# Editing a minibinder against the ATP-binding protein mkl

The target was the putative ribonucleotide transport ATP-binding protein mkl from Chlamydiia.

Target sequence: MKPMGMLFQGAALFDSMNVGENTAFYLRQHPESAYSEFEILERVAESLKMVGLEGTQKKMPSELSGGMRKRAALARLIVYRPQIILYDEPTTGLDPITSMQISELINQTKAELKATSIVVTHDIRSALEVGDRLAFHNDGKIAQIAPRNDFLKINDPLLNDFFNNAFIDKKIFYKPKQSGDS

Starting minibinder: MSEEERERILRELRRQLVNAIAQLAAVKTGRLIIFNDPNVNPKHFSVSGLERRIAKVEELIERALKGDFEGVSEELEELLRSIFSSEDEDQ

Predicted complex (target, then binder):
């Protein structure tokens, strides 16, 4: 039976483990896994390369910048090669440049793994960078859902309050700026 | 069915339960959910959708603990596949 996916619950690495050990953590926790030690280390190296951290296996989390810690946490998720990845607030607390880099990495990871990505966030700017469809979740329900380009056009009082509180300039998100014009 | 295979099925069921509970917790903390696969049916990621998945996995675990493994793997696979819901029924 193949695993459905792994939940990304946050960026916290285990401070008692180096990057390589953190990255292997979910793979070693999966009892149906039949990987040899060599195969585990090979997957770790591959996953770290995928997130731009090639060669960092021996580093401790205290040696990493905040952006590097987020990348290492993503490597820990993708080492398992999941079919579905749920990201829990993946860009919260990051500066705008690092947040954009993590959003780009989410899209690259989706393409490389051919995995479905589901992102749960309060960060509307990141959501507009990453998603194909956005859903406004309110009171336990999917209150509104639309393709990315139509989401800002929804006239819903609760959703409009959400945009206003986030100071979203709707004009900037209608212009094609994110990926060139191919 | 061997005892090893039964233990493997139970481990997978428990893993799926833990995953679904964690997904429920994540959905409860956010206001936006983003889907990047048009085949995903978003109702499975509402609170009620995740609660239904949890209940189904709990049912499968209870059957397995009573020694009834008939159809358990098949029903779990169908449950996981249903997240892609197949088709938007707009007909």
């Amino acid at each position: 039976m193949k695993p459905m996916g792994m939940l990304f619950q946050g960026a916290a690495l285990f401070d008692s483990m180096n990057v390589g050990e953190n990255t292997a953590f979910y793979l070693r926790q999966h009892p149906e896994s039949a990987y040899s030690e060599f195969e585990i280390l090979e997957r770790v190296a591959e996953s770290l390369k995928m997130v731009g951290l090639e060669g960092t296996q021996k580093k401790m989390p205290s040696e990493l910048s905040g952006g590097m810690r987020k990348r290492a946490a993503l490597a820990r998720l993708i080492v398992y090669r999941p079919q579905i990845i749920l990201y829990d607030e993946p860009t919260t607390g990051l500066d705008p440049i690092t947040s954009m880099q993590i959003s780009e990495l989410i899209n690259q990871t989706k393409a490389e793994l051919k995995a479905t990505s589901i992102v749960v966030t309060h960060d509307i700017r990141s959501a507009l960078e990453v998603g194909d469809r956005l859903a406004f979740h309110n009171d336990g329900k999917i209150a509104q859902i639309a393709p990315r380009n139509d989401f800002l056009k929804i006239n819903d009082p609760l959703l409009n309050d959400f945009f206003n509180n986030a100071f979203i300039d709707k004009k900037i998100f209608y212009k094609p700026k994110q990926s060139g014009d191919s | 069915m061997s005892e090893e295979e039964r233990e493997r099925i139970l481990r997978e069921l428990r893993r799926q339960l833990v995953n679904a509970i964690a997904q429920l917790a994540a959905v409860k903390t956010g206001r936006l959910i983003i889907f990047n696969d048009p085949n995903v049916n978003p109702k499975h990621f509402s609170v009620s959708g995740l609660e239904r998945r949890i209940a189904k996995v709990e049912e499968l675990i209870e059957r397995a603990l009573k020694g009834d493994f008939e159809g358990v793997s098949e029903e779990l696979e169908e449950l996981l596949r249903s997240i892609f819901s197949s088709e938007d029924e707009d007909q």

Every structure and outcome described here was computationally predicted, and none was measured.

## The binder's helices and the target's sheet

With A22L+A26P+R53W+F84L, the candidate was predicted to bind far worse than the starting design, which remained the baseline. Binder F84, in helix 3, had rested on target I84 and T116, while A22, A26 and R53 had made little or no contact. The candidate could not be placed reliably on the target. Proline may have distorted helix 1, or leucine may have covered less of the target, but the effects could not be separated.

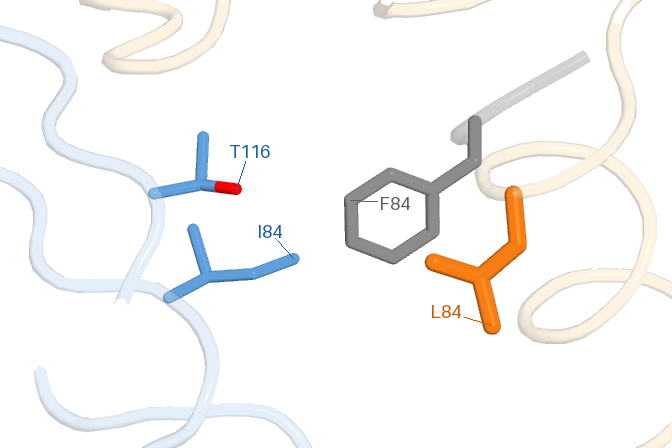
F84L, laid onto the earlier design's pose, with the old side chain gray, the new one orange and target I84 and T116 blue. Here and below, any dashes link polar atoms that lie close in one sampled model; the text counts only contacts that most of the models share.

V47L+R53E made the modelled interaction much weaker, leaving no dependable binding mode. Binder V47, in helix 2, had lain against target G140 and shared a backbone hydrogen bond with it. A longer leucine might have crowded that close approach, although the charge reversal at binder R53, which only grazed target M4, could also have mattered.

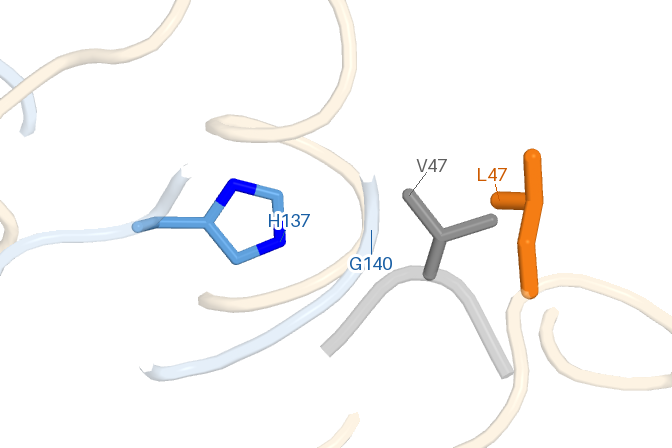
V47L beside target H137 and G140.

The candidate R15N+Q16V+R31M+F84V was far less likely to bind, by the model, and its position on the target was uncertain. Binder R15 had hydrogen-bonded to target H30, and Q16 had brushed target P3 and M4. Binder R31, just before the strand, had touched target H122 and paired its backbone with H137. With F84 shortened too, several parts of the interface may have lost support at once.

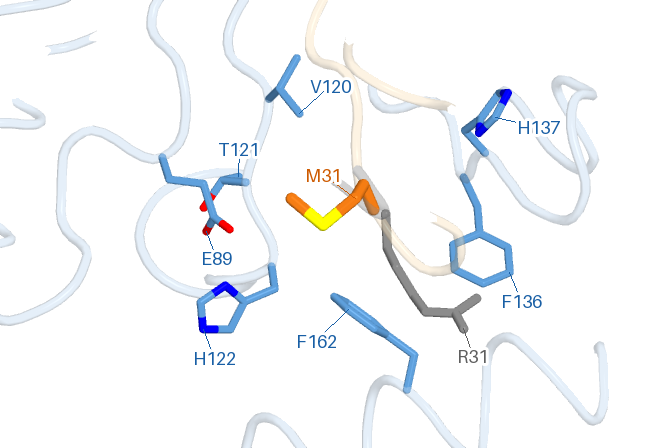
R31M among target E89, V120, T121, H122, F136, H137 and F162.

## The binder's strand and its flanking residues

Under F35L+L76F, the modelled interface deteriorated and no clear arrangement emerged. Binder F35 had made backbone hydrogen bonds to target D132 and R133 while packing against I118 and I145. Leucine kept the hydrophobic character but perhaps not the shape needed there. The other edit enlarged a helix 3 residue that had touched target M1.

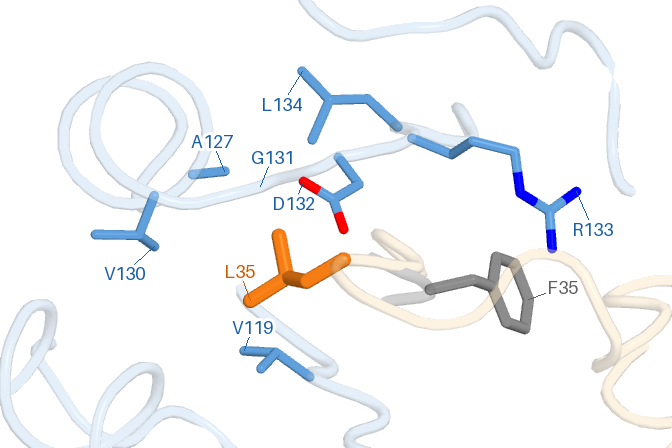
F35L with target V119, A127 and the stretch from V130 to L134.

R31Q+V40T was predicted to bind more weakly. Both binder residues sat in loops and had hydrogen-bonded through their backbones, R31 to target H137 and V40 to target R133. Such bonds could in principle survive these edits, so losing arginine's reach or charge, or shifting a loop, seemed plausible causes. The predicted complex was too uncertain to decide.

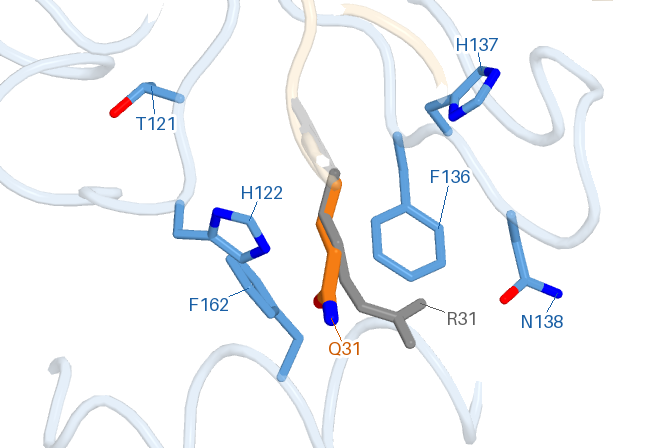
R31Q near target T121, H122, F136, H137, N138 and F162.

For A22S+L32F+P42D+F84S, the modelled interaction got weaker, with no trustworthy placement. Binder L32 had nestled among target T121, I124, F136, F151 and F162, where phenylalanine may have been too bulky. Binder P42 and F84 had covered target I145 and I84 respectively, greasy surfaces poorly suited to aspartate and serine. A22 had held no regular partner.

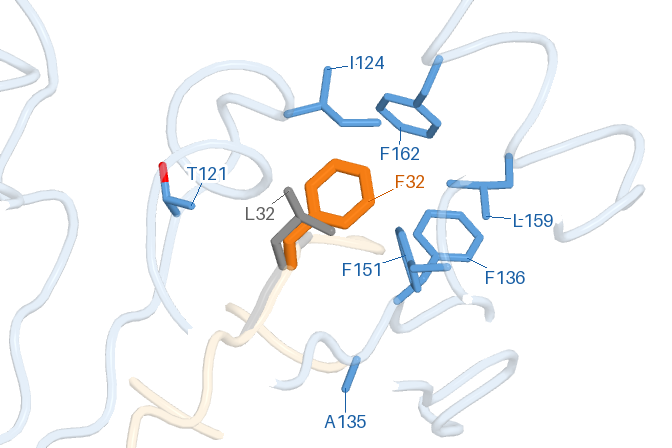
L32F with target T121, I124, A135, F136, F151, L159 and F162.

With E12R+G30A, the modelled interface improved, and this candidate became the baseline. Binder R12 kept the contact with target M1 while removing a negative charge from beside target E32. At the end of helix 1, G30 had only skimmed target H137, whereas A30 packed against V120 and made a backbone hydrogen bond to H137. Binder S46 also reached target K141 and I142. Reduced repulsion and the added methyl group could each have helped.

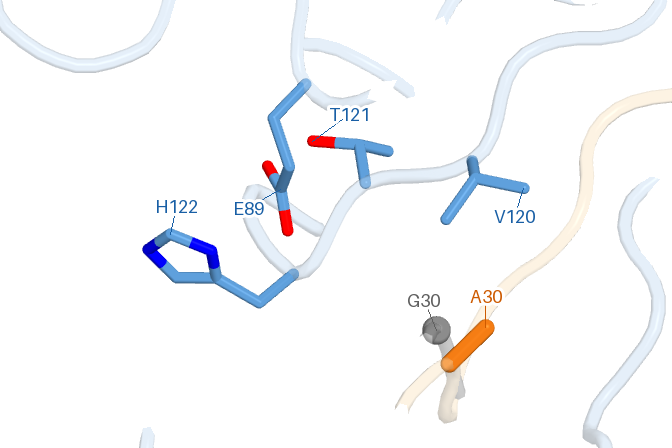
G30A next to target E89, V120, T121 and H122.

## Helix 1 and the adjoining strand

E7K+Q23I was predicted to bind more tightly, and both edits were carried forward. Binder position 7 had no consistent target contact before or after. Q23 had touched target L86, and I23 extended that to M6 and F8. Isoleucine plausibly suited this hydrophobic patch, but an indirect effect of the charge change at position 7 could not be excluded.

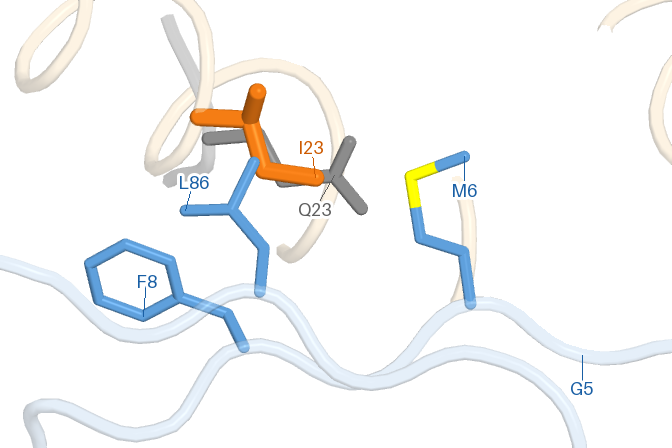
Q23I facing target G5, M6, F8 and L86.

L32K+N41D+F84S left the candidate far less likely to bind, by the model, and without a credible docking. Lysine introduced a charge where binder L32 had occupied the target's hydrophobic pocket, probably at considerable cost. Serine also removed the ring of binder F84, while N41 had no lasting contact to lose.

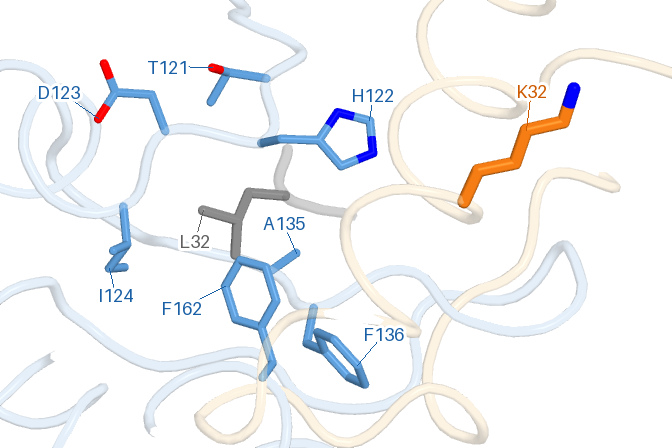
L32K, laid onto the earlier design's pose, with target T121 to I124, A135, F136 and F162.

The candidate I23Q+I33Y was predicted to bind worse. Binder Q23 retained target F8 and L86 but lost M6. On the binder's strand, Y33 kept the backbone pairing with target A135 and the contact with H137, and also reached I142. However, binder F35 lost its backbone bond to target D132. The ring may have nudged the strand, though the reduced packing at position 23 could have contributed.

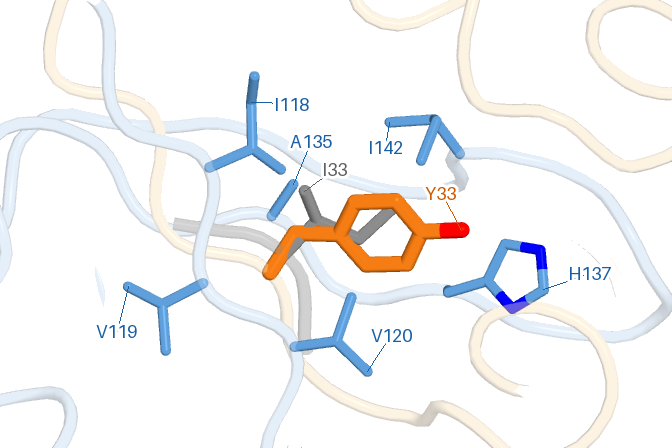
I33Y among target I118, V119, V120, A135, H137 and I142.

After A26L+L32M+F35M, the modelled interface deteriorated sharply, and the complex was poorly defined. Binder A26 had sat against target D88, where leucine may not have fitted. The methionines replaced two of the strand's hydrophobic anchors with flexible chains, which suggested that hydrophobicity alone might not suffice.

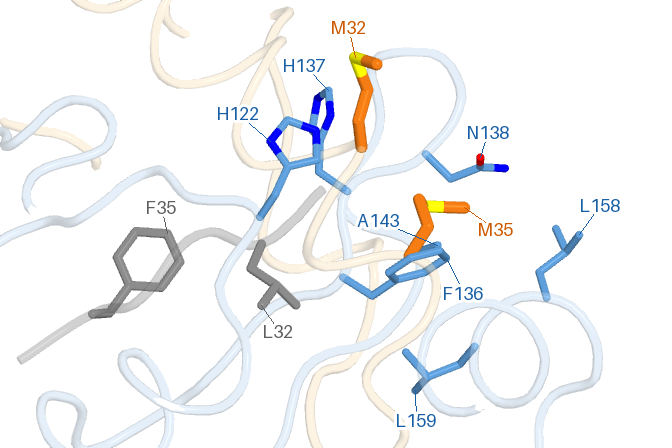
L32M+F35M, laid onto the earlier design's pose, with target H122, F136, H137, N138, A143, L158 and L159.

A22Y+R31W+I33W+F35I was predicted to bind far more weakly, with no reliable structure to inspect. In the baseline, binder A22 touched target F8 and binder I33 touched target H137. Binder R31 lay along target H122, F136 and F162 and hydrogen-bonded to N138. Large aromatics probably overfilled these sites, while isoleucine removed the ring beside target I118 and I145.

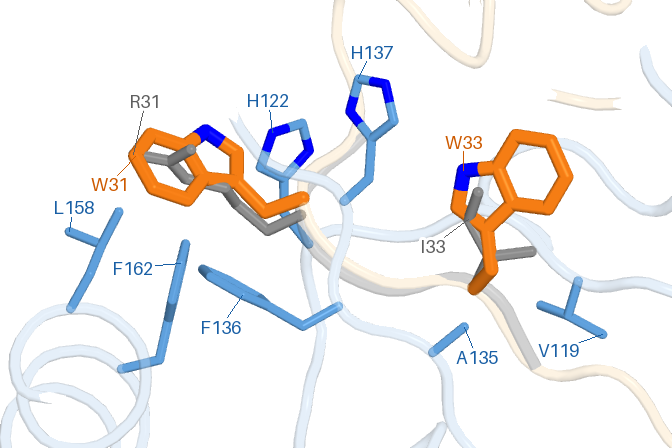
R31W+I33W with target V119, H122, A135, F136, H137, L158 and F162.

Q16E+I23Q left the modelled interaction essentially unchanged, so the baseline stayed. Binder Q16 had scarcely met target G5 and M6, whereas E16 hydrogen-bonded to the backbone of M4. Binder Q23 gave up target M6 and F8, and binder F35 again lost its bond to D132, this time without a tyrosine nearby. Either gains offset losses, or isoleucine at position 23 mattered less than its contacts implied.

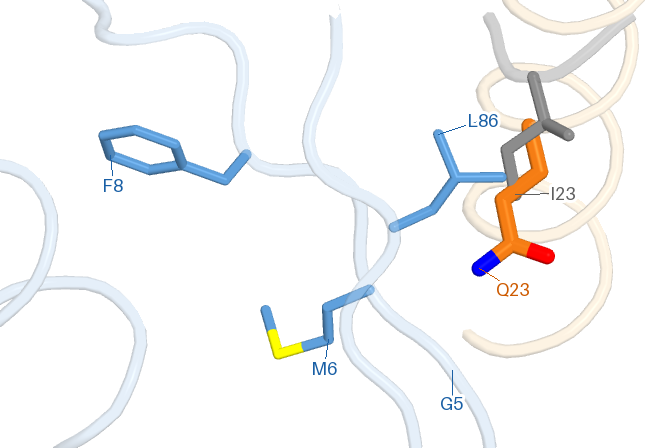
I23Q beside target G5, M6, F8 and L86.

## The strand's edge, the following loop and the helices

With A26N+F35P+E77H+R81Q, the modelled interaction got much weaker and the binder's location became doubtful. Proline lacks an amide hydrogen, so it probably disrupted the pairing of binder F35 with target D132 and R133. The accompanying edits enlarged binder A26 beside target D88 and replaced helix 3 residues E77 and R81, both of which had engaged target M4.

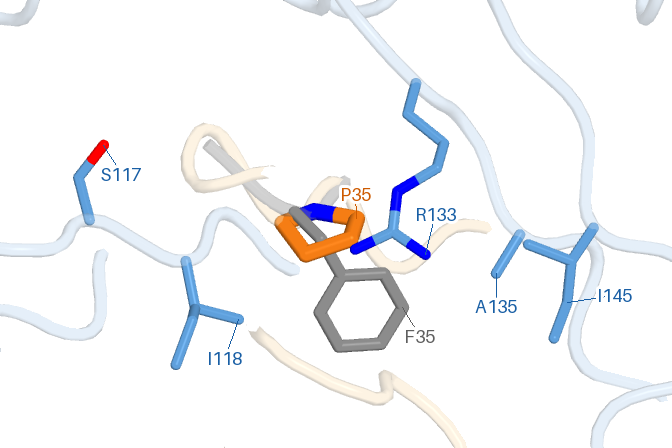
F35P with target S117, I118, R133, A135 and I145.

I23Q+K43E+S48E was predicted to bind better and became the baseline. Neither K43 nor S48 of the binder had held a steady contact. Now E43, in the loop, lay against target I142, while E48, in helix 2, paired its backbone with target G140 and touched K141. Negative charge may have suited that lysine's surroundings, although no salt bridge appeared. Binder Q23 kept only target L86, so the gain more likely came from the glutamates.

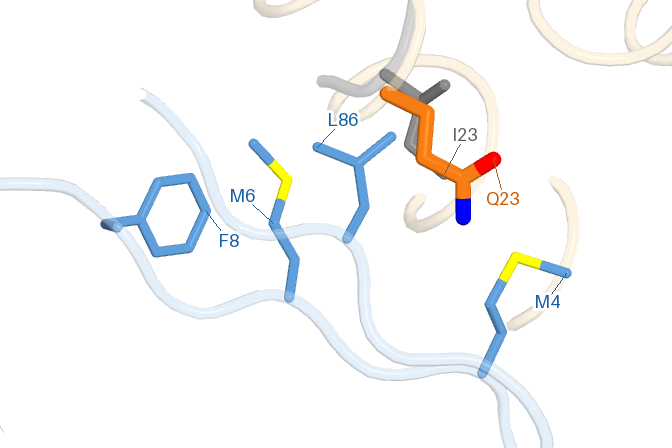
I23Q with target M4, M6, F8 and L86.

Under N19D+I33V+V47S+E89S, the modelled interface improved, and all four edits were kept. Binder S47 preserved the backbone bonds to target H137 and G140 and exchanged packing against H137 for a side-chain hydrogen bond. Binder V33 stayed paired with target A135 but no longer touched H137. Binder D19 traded a bond to the backbone of target M4 for contact with F8, and position 89 remained unengaged. A small polar partner for the histidine was an attractive explanation, but was never tested alone.

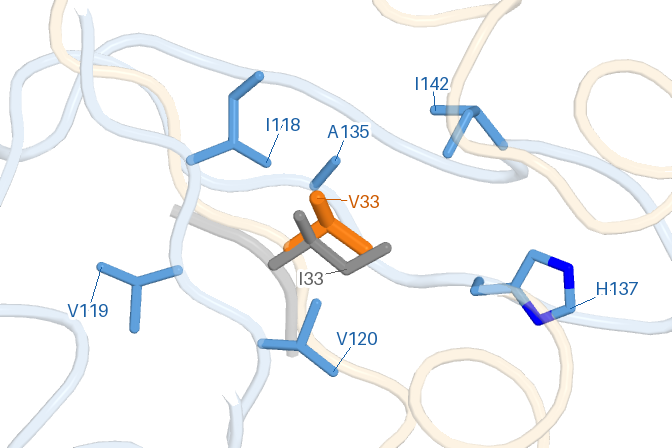
I33V among target I118, V119, V120, A135, H137 and I142.

A30V+I83T was predicted to bind far worse. Binder V30 still touched target V120 and T121 and gained a backbone bond to H137. Farther along, however, binder F35 and N36 lost hydrogen bonds to the backbones of target D132 and S117 respectively, even as other contacts formed. In helix 3, I83 had packed against target M6 and I84, whereas T83 hardly reached I84. Valine may have displaced the strand, threonine may have loosened the helix, or both.

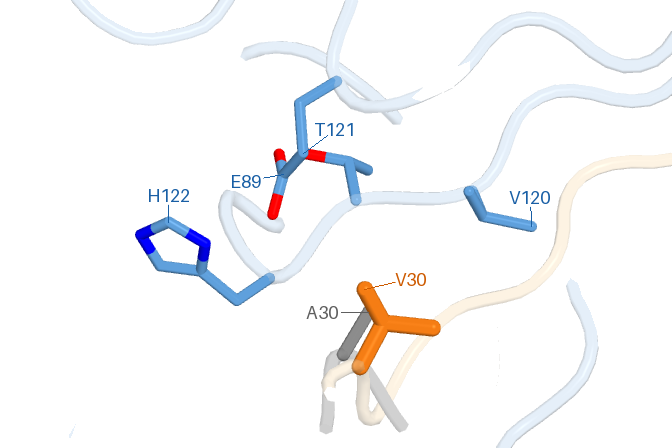
A30V next to target E89, V120, T121 and H122.

## The interface as a whole

The best design was the baseline produced by N19D+I33V+V47S+E89S. Relative to the start it carried E7K+E12R+N19D+G30A+I33V+K43E+V47S+S48E+E89S, with position 23 back at glutamine. It was predicted to bind far better than the starting design, with a confidently modelled interface.

Its sequence: MSEEERKRILRRLRRQLVDAIAQLAAVKTARLVIFNDPNVNPEHFSSEGLERRIAKVEELIERALKGDFEGVSEELEELLRSIFSSEDSDQ

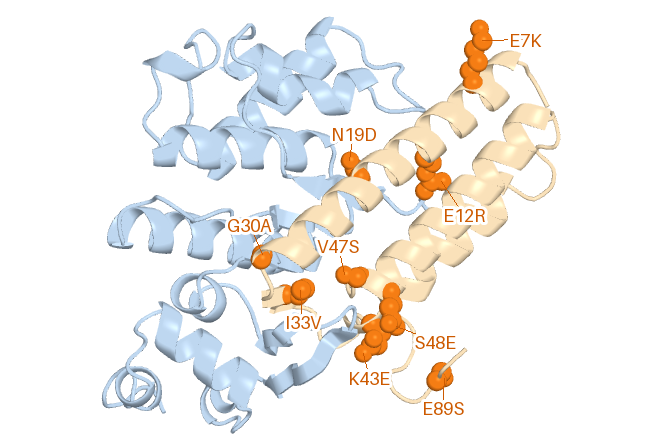
The whole final complex, with the target pale blue, the binder pale orange and side chains that differ from the start as orange spheres.

The predictions favored a binder whose residues 31 to 36 paired their backbone with two target segments, S117 to T121 and D132 to H137. Hydrophobic L32, I34 and F35 anchored this binder stretch, with R31 lying along target F136 and F162. In helix 3, the favored residues were large and hydrophobic, I83 and F84, both against target I84. Every candidate that changed binder R31, L32, F35, I83 or F84 was predicted to bind worse, although each carried other edits too.

Around that core, the predictions favored small binder side chains at close approaches: alanine at 22, 26 and 30, valine or isoleucine at 33, and serine at 47 beside target H137. They also favored designs with arginine rather than glutamate at binder position 12 and glutamates at 43 and 48, near target K141 and I142, while binder position 23 accepted glutamine or isoleucine. They argued against prolines in the contacting helix or strand, bulky replacements at the close approaches, and polar or charged residues in place of the hydrophobic anchors.